# Fitting a minibinder around a tryptophan in a Ramlibacter protein

A tryptophan presents its broad indole ring from one of the target's helices, with hydrophobic neighbors nearby and a loop and short strand further along the chain. The target is a transcriptional regulators-like protein from Ramlibacter, possibly just one domain of it. Its partner here is an 89-residue minibinder.

Target sequence: MAKVPSKALQVLAANLERLIAEHKELNSQPKLAAAAKIDQKTVYRIVTKQNEPSTDKLEKLAKALGVQTWQLLVPGLKPGALPELAVKETSEV

Starting binder: MIILDEDNFTVVIARLILEMFEEAFIRLVNSGDVEDLYRKKDELYAVIRLIRRIIRRRRRRGRDSRRYERLYRRFRRQYNRFRRVLRLF

Predicted structure:
Amino acid sequence: MAKVPSKALQVLAANLERLIAEHKELNSQPKLAAAAKIDQKTVYRIVTKQNEPSTDKLEKLAKALGVQTWQLLVPGLKPGALPELAVKETSEV
Amino acid sequence: MIILDEDNFTVVIARLILEMFEEAFIRLVNSGDVEDLYRKKDELYAVIRLIRRIIRRRRRRGRDSRRYERLYRRFRRQYNRFRRVLRLF
């Protein structure tokens, strides 16, 4: 009867815990919540896999943590793990 | 240091990421947020290049890449939607 968290939520929660634990400044859920301008209880519910965040909340969390939003959904994300794949596309026909 | 483990970037995760970009596109178009539209377009391009690398790696190893190839085409279509809208601004 208990609802199983989605794969995305499981990955997100794990990534958030890791990023918070290793962050020099935003090293607690209240600090992350304040920086992201998200209610503290909402952050708690996301990290404890009780709530699926909206896309808007994902964007705010990523911005506060200095990562791209899609990176929060990649298992095993570490601080400063940015892909060297962002290349400006110069032409389209 | 680049720490993105490509083996953890599964088809399921890629599909969820595509859905995120699709939702963001609608929201950003509706709000007229041109700066964030450009930013999301560039982020999407990074994911497209990652998927292409995964496809090439799987082909070299004789592994099935067809599910990633189908997702790649969906990602490209979404990327083109961003570009089309941005040309209107």

All structures and binding changes here are computed predictions, not measurements.

At the start, the binder's Ile17, Met20, Phe21 and Val47 surround that tryptophan, Trp70, while its Arg27 and Lys40 form salt bridges with the target's Glu59. In each round, a script makes one or more swaps in the parent, the best design so far.

## The helical face and its surroundings

Before R83L goes on the order sheet, does it hurt predicted binding? No, it is essentially neutral. Position 83 lies on the binder's third helix, where neither arginine nor leucine makes lasting contact with the target. The parent stays.

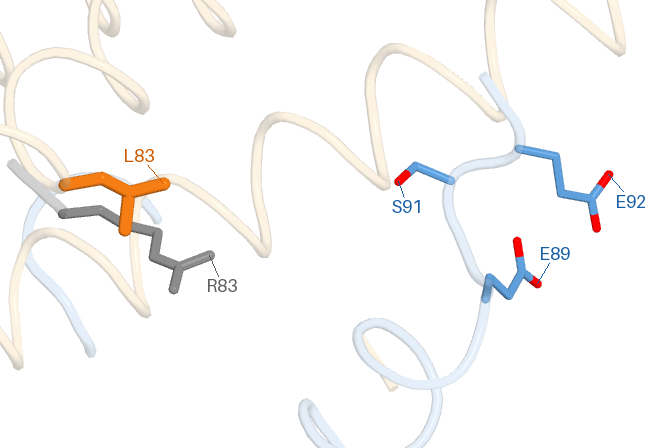
R83L with the target's Glu89, Ser91 and Glu92; close-ups show the old side chain in gray, the new one in orange and target residues in blue. Here and below, any dashes link polar atoms that lie close in one sampled model; a bond that most other predictions lack is treated as absent in the text.

Is A24Y expected to keep, gain or lose binding? It is likely to lose some. Ala24, on the binder's first helix, only grazes the target's Glu59. There may be too little room for a tyrosine ring, but the variant has no reliable modelled placement to inspect. Alanine remains.

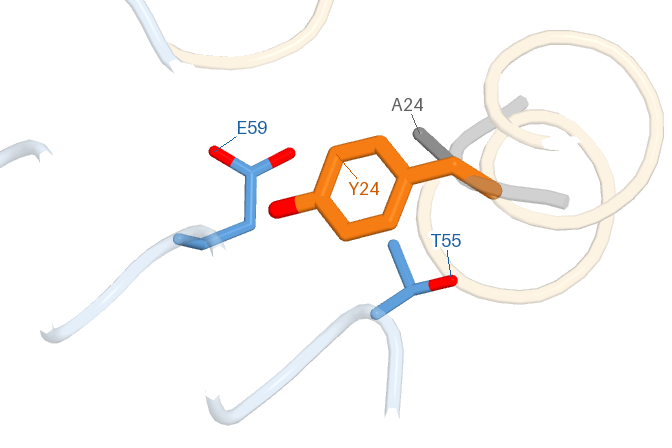
A24Y laid onto the earlier design's pose, with the target's Thr55 and Glu59.

Would one expect N8E+M20I to bind less well than the parent? No, better binding is predicted. In the binder's loop, Glu8 rests against the target's Pro75 just as asparagine did. On the first helix, Met20 touched the target's Thr69 and Trp70, whereas Ile20 meets Thr55, Leu58 and Thr69. The binder shifts, and its Lys40 loses the bridge to Glu59. A compact, branched side chain may suit this patch, though neither swap can claim the gain alone. Both enter the parent.

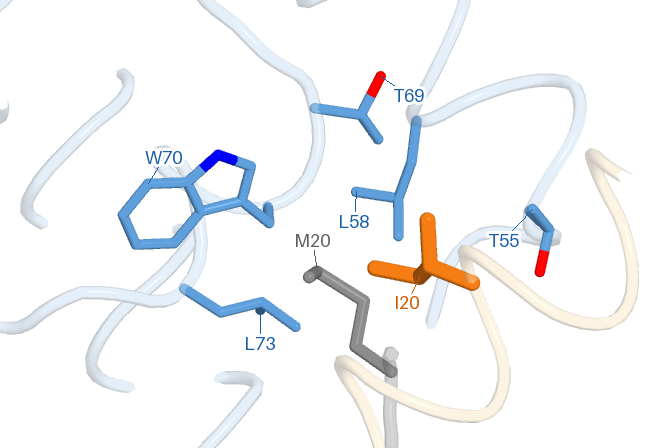
M20I with the target's Thr55, Leu58, Thr69, Trp70 and Leu73.

A24E: keep or toss? Toss, as predicted binding worsens. The swap puts a negative charge beside the target's Glu59, and the binder moves. New hydrogen bonds from its Lys40 and Glu43 to the target's Gln68 and Trp70 do not compensate. Repulsion probably contributes, and the tyrosine and glutamate results together suggest that position 24 should stay small.

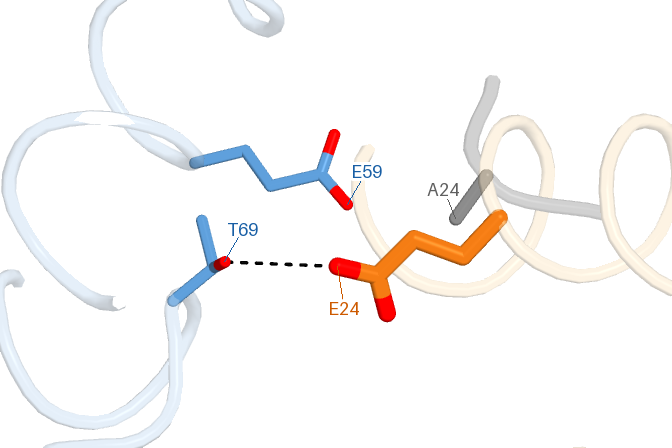
A24E with the target's Glu59 and Thr69.

Does E23L+R53H improve the fit? No, modelled binding is about the same. On the binder's first helix, Glu23 hydrogen bonds to the target's Thr55, which leucine only brushes. On the second, histidine gives up Arg53's faint contact with the target's Leu85. The binder shifts, and the hydrogen bond seems dispensable in this combination. Neither swap is adopted.

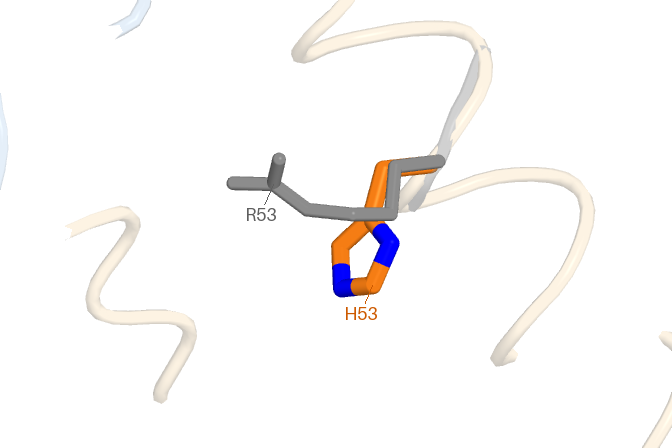
R53H, with the old binder laid onto the new pose and no target residue close enough to draw.

## The binder's strand and the interface margins

Would ordering I2Y cost any predicted binding? No, it actually helps. Ile2, on the binder's opening strand, skims the target's Gly76, Ala81 and Glu84. Tyrosine has no stable contact in this model, but the binder's Leu4 gains one with the target's Val74. The benefit could be indirect, through how the strand sits. Tyr2 joins the parent.

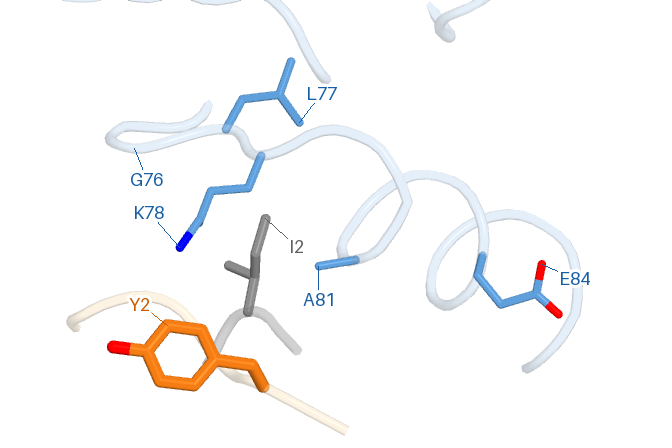
I2Y with the target's Gly76, Leu77, Lys78, Ala81 and Glu84.

Should R49Y keep, gain or lose binding? It is predicted to keep it. Neither the parent's arginine nor the tyrosine engages the target consistently from this spot on the second helix. Elsewhere, the binder's Ile13 reaches the target's Lys7, and its Arg53 hydrogen bonds to the backbone of Leu85, without a net benefit. The parent is unchanged.

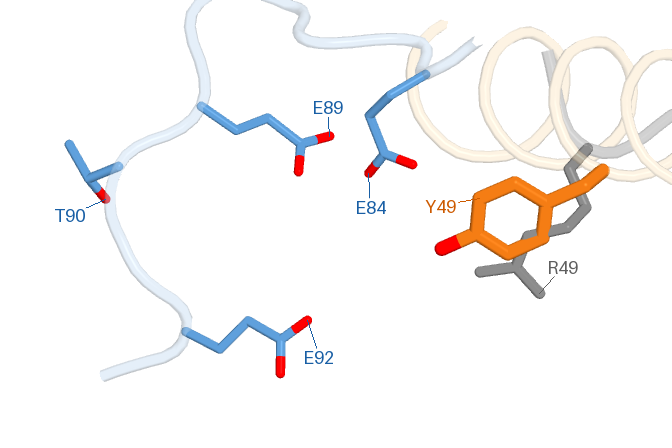
R49Y with the target's Glu84, Glu89, Thr90 and Glu92.

Would one anticipate weaker binding from V12D? No, the prediction is for stronger binding. Position 12, on the binder's first helix, has no regular target partner before or after, so contacts do not explain the gain. Aspartate often suits the beginning of a helix, which is one possible reason. Asp12 is carried forward.

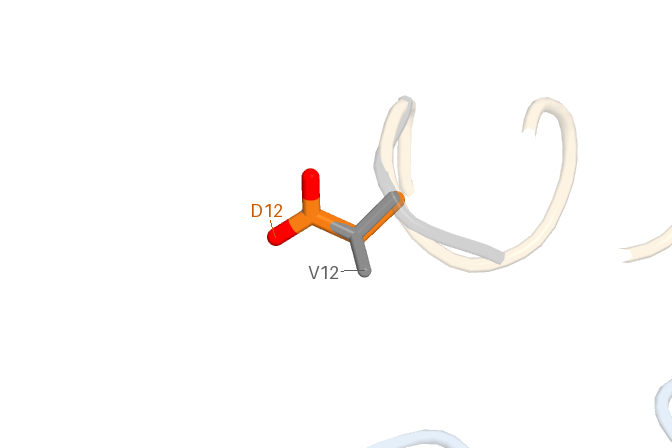
V12D, with the old binder laid onto the new pose and no target residue near enough to show.

Is E23K one to keep or toss? Toss, since computed binding declines. Lysine still lies against the target's Thr55 but loses glutamate's hydrogen bond. Leucine lost it too, in a pair of swaps that came out neutral, so the positive charge may be the trouble, one helical turn from the binder's own Arg27.

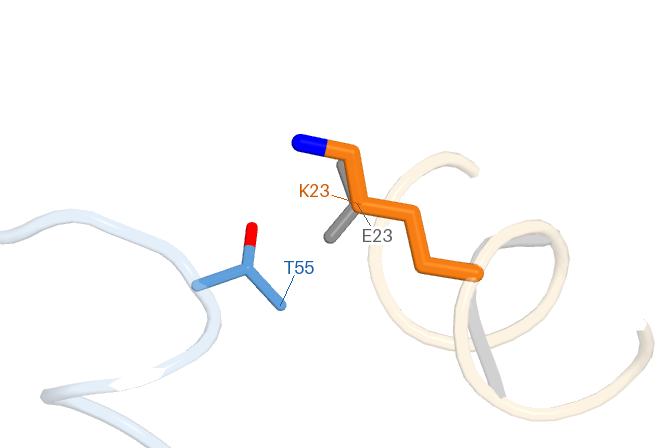
E23K with the target's Thr55, the old binder laid onto the new pose.

Does M1F+K40L make the surfaces more complementary? No, predicted binding falls sharply. At the binder's tip, phenylalanine touches the target's Glu84 as methionine did. On the second helix, Lys40's light contact with the target's Thr69 becomes an equally light one between leucine and Gln68, and the binder's Glu43 gains a hydrogen bond to Trp70. Both swaps put greasy groups by polar residues, but the contacts hardly explain so large a loss. The pair is dropped.

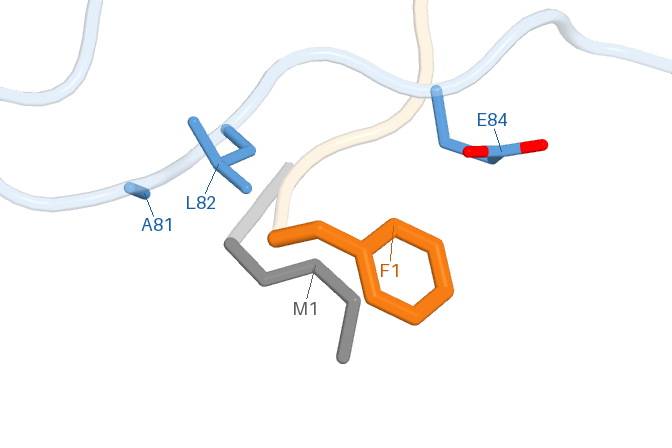
M1F with the target's Ala81, Leu82 and Glu84.

## Packing and charge along the helices

Before we order L50V, is it predicted to hurt binding? Yes, badly. Leu50, on the binder's second helix, presses against the target's Leu85, while the shorter valine meets Val87 instead. The binder's Tyr2, which by now touches the target's Leu82 in the parent, loses that contact, and its Ile20 leaves Thr55. Leucine's reach seems to help seat the whole binder, and it stays.

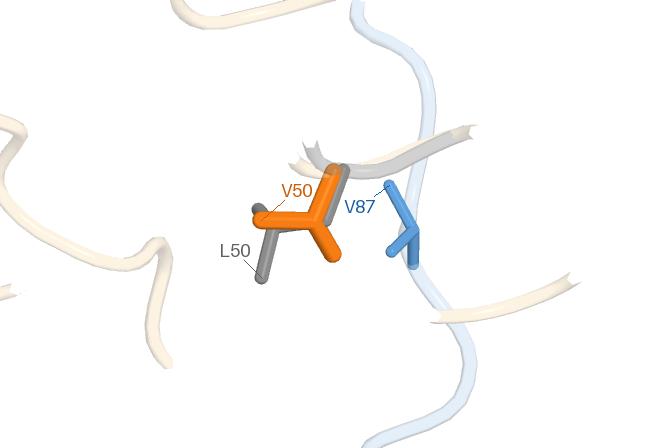
L50V with the target's Val87, the old binder laid onto the new pose.

What is expected of I3F+E6M+E23K: binding kept, gained or lost? Lost, by a wide margin. On the binder's strand, Ile3 sits against the target's Ala86, but phenylalanine merely grazes Gly76. In the following loop, methionine drops Glu6's slight contact with the target's Leu85, and Lys23 again lacks the bond to Thr55. The binder moves, gaining a few contacts but separating its Tyr2 from Leu82. E23K was unfavorable alone; the other swaps' shares are unknown. None is retained.

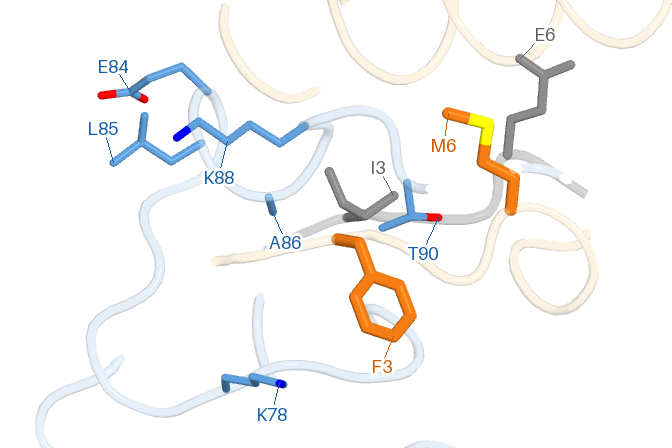
I3F+E6M with the target's Lys78, Glu84, Leu85, Ala86, Lys88 and Thr90.

Would R27Q be expected to bind less well than the parent? Yes, far weaker binding is predicted. Arg27 reaches from the binder's first helix to form a salt bridge with the target's Glu59. Glutamine, shorter and uncharged, finds no lasting partner. The binder shifts, and its distant Tyr2 loses the target's Leu82. This single swap suggests that the bridge is an anchor, so arginine remains.

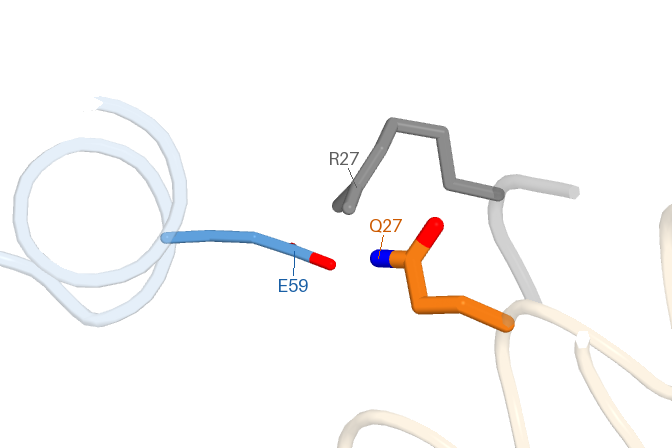
R27Q with the target's Glu59.

Keep or toss I13W+R27Y+R53Y? Toss, because modelled binding is much worse. On the binder's first helix, tryptophan extends Ile13's contacts with the target's Ala8 and Leu73 to include Lys7, Val11 and Pro75. However, Tyr27 loses the bridge to Glu59, and Tyr53 loses arginine's contact with Leu85. The binder shifts, and its Lys40 bridges to Glu59 without rescuing the design. Losing Arg27 could be explanation enough, so the tryptophan cannot be judged separately.

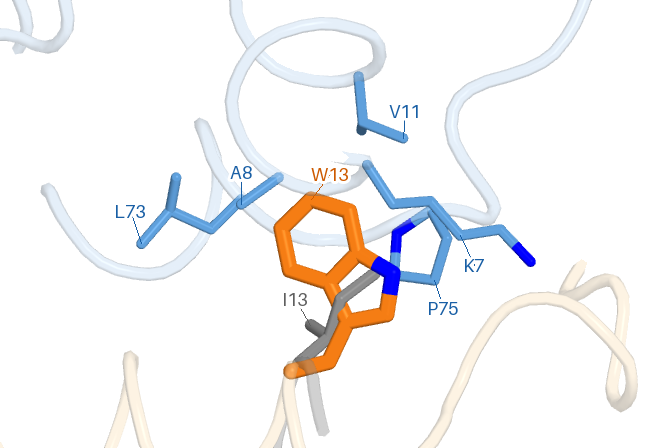
I13W with the target's Lys7, Ala8, Val11, Leu73 and Pro75, the old binder laid onto the new pose.

Does I17L give a closer fit? No, predicted binding drops steeply. From the binder's first helix, both residues touch the target's Trp70 and Leu73. Yet with leucine the binder moves, gaining contacts through its Leu16 and Glu43 while its Tyr2 loses the target's Leu82. The two side chains differ only in where they branch, so exact shape appears to matter here. Isoleucine stays.

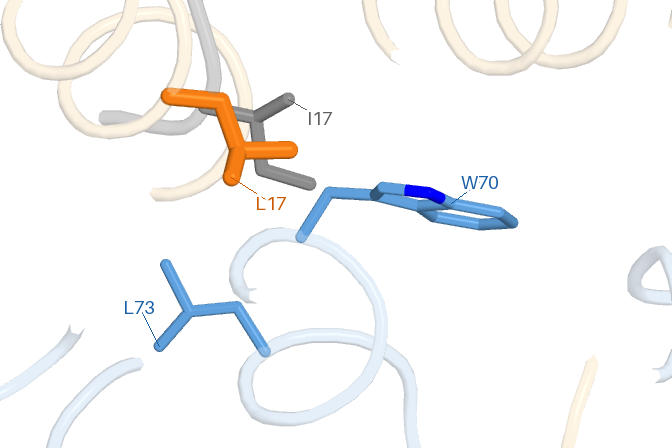
I17L with the target's Trp70 and Leu73.

## The strand pairing and the polar rim

If Y2L+I13Q+R57Q goes on order, should we expect binding to suffer? Yes, severely. In the parent, Tyr2 now lies along the target's Gly76, Leu77, Lys78, Leu82 and Pro83, with a backbone hydrogen bond to Glu84; leucine keeps only Leu77. Gln13 still touches the target's Ala8 but trades hydrophobic contact with Leu73 for a hydrogen bond to its backbone. On the binder's second helix, Gln57 loses arginine's contact with the target's Leu85 and bond to the Ala86 backbone. With three sites altered, no single culprit emerges, and all three swaps are discarded.

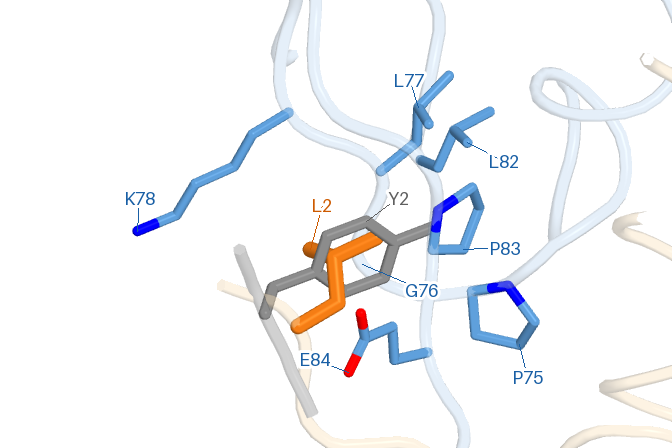
Y2L with the target's Pro75, Gly76, Leu77, Lys78, Leu82, Pro83 and Glu84.

Is L4W likely to hold, gain or lose binding? The prediction is a loss. The binder's Leu4 nestles against the target's Val74, Pro75 and Pro83, while its backbone pairs with Glu84 and Ala86. Tryptophan touches Pro83, Glu84 and Leu85 but loses those hydrogen bonds, and the binder's Tyr2 slips off Leu77 and Leu82. The bulky ring probably pries the strands apart. Leucine stays.

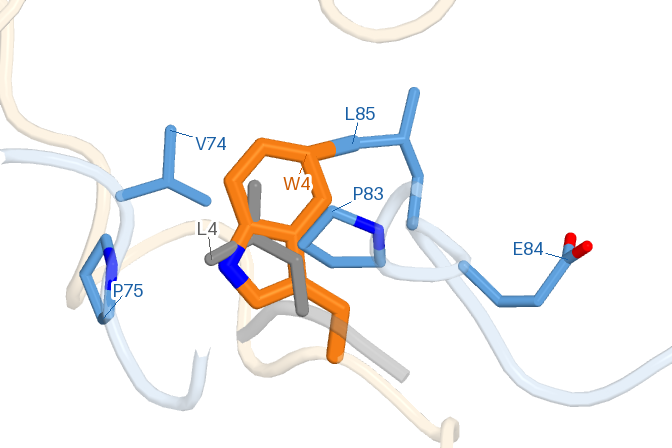
L4W with the target's Val74, Pro75, Pro83, Glu84 and Leu85.

Would one anticipate weaker binding with M1S+I3L+R61K? No, the model predicts an improvement. At the binder's tip, serine keeps methionine's contact with the target's Glu84 and adds a hydrogen bond. Leu3 meets the target's Ala86 as isoleucine did, and position 61, on the second helix, has no persistent contact either way. A hydroxyl beside a carboxylate is a plausible source of the gain, though it is not tested alone. All three enter the parent.

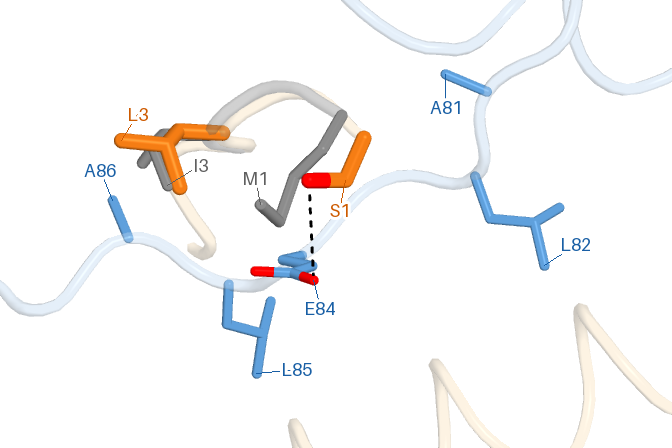
M1S+I3L with the target's Ala81, Leu82, Glu84, Leu85 and Ala86.

E43N+Y68F: keep or toss? Toss, as predicted binding weakens. On the binder's second helix, asparagine preserves Glu43's contact with the target's Gln68 and adds a hydrogen bond to Trp70. The binder's position 68, on its third helix, makes no sustained contact as either aromatic. Meanwhile its Lys40 bonds to Gln68, and its Ile20 exchanges the target's Leu58 for Leu73. That repacking may cost something, but the contacts give no clear cause.

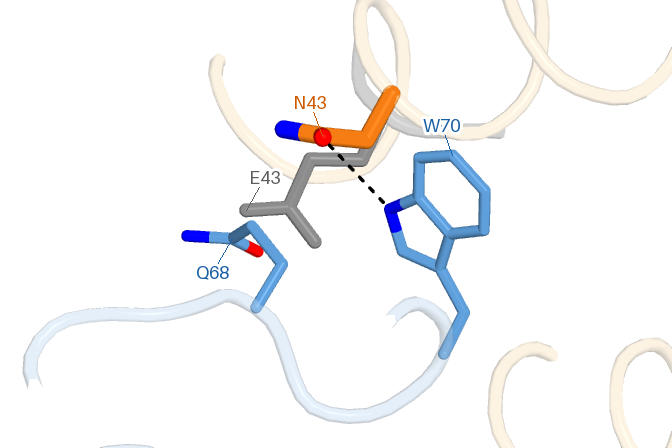
E43N with the target's Gln68 and Trp70.

## What this target wants

The best design carries M1S+I2Y+I3L+N8E+V12D+M20I+R61K. It has a confidently modelled interface and is predicted to bind far better than the starting design.

Final binder: SYLLDEDEFTVDIARLILEIFEEAFIRLVNSGDVEDLYRKKDELYAVIRLIRRIIRRRRRKGRDSRRYERLYRRFRRQYNRFRRVLRLF

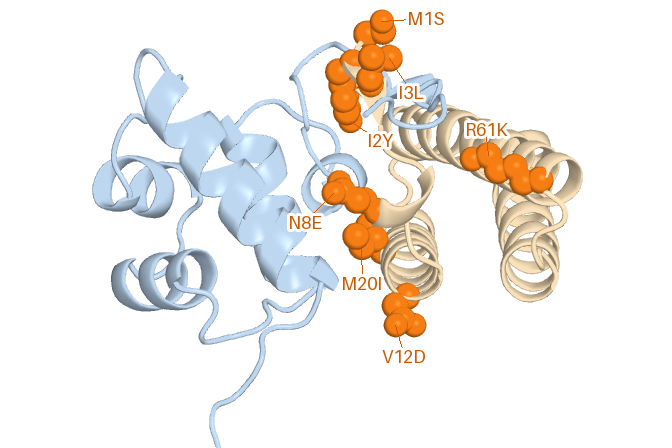
The final complex, with the target in pale blue, the binder in pale orange and side chains that differ from the start as orange spheres.

On the target's helical face, the predictions favor closely fitted hydrophobic side chains. The binder's Ile17, Phe21 and Val47 cover Trp70, Ile13 meets Ala8 and Leu73, and Ile20 meets Leu58 and Thr69. Even leucine is a poor substitute at position 17. At the edge, they favor a long, positive Arg27 opposite the target's Glu59, a small residue at binder position 24, and glutamate over lysine at 23, beside the target's Thr55.

Along the target's loop and strand, they favor backbone pairing through the binder's Tyr2 and Leu4, with an aromatic ring at 2 and a medium aliphatic side chain at 4. The binder's Leu50, Ile54 and Arg57 enclose the target's Leu85, while its polar Ser1 and Asp5 pair with Glu84 and Lys88. Away from direct contact, aspartate is preferred to valine at binder position 12.

The predictions argue against enlarging binder positions 4 or 24, shortening Leu50, or removing Arg27's charge. They also give little reason to chase extra contacts: several variants that gain a hydrogen bond to the target's Trp70 are still predicted to bind less well than their parents.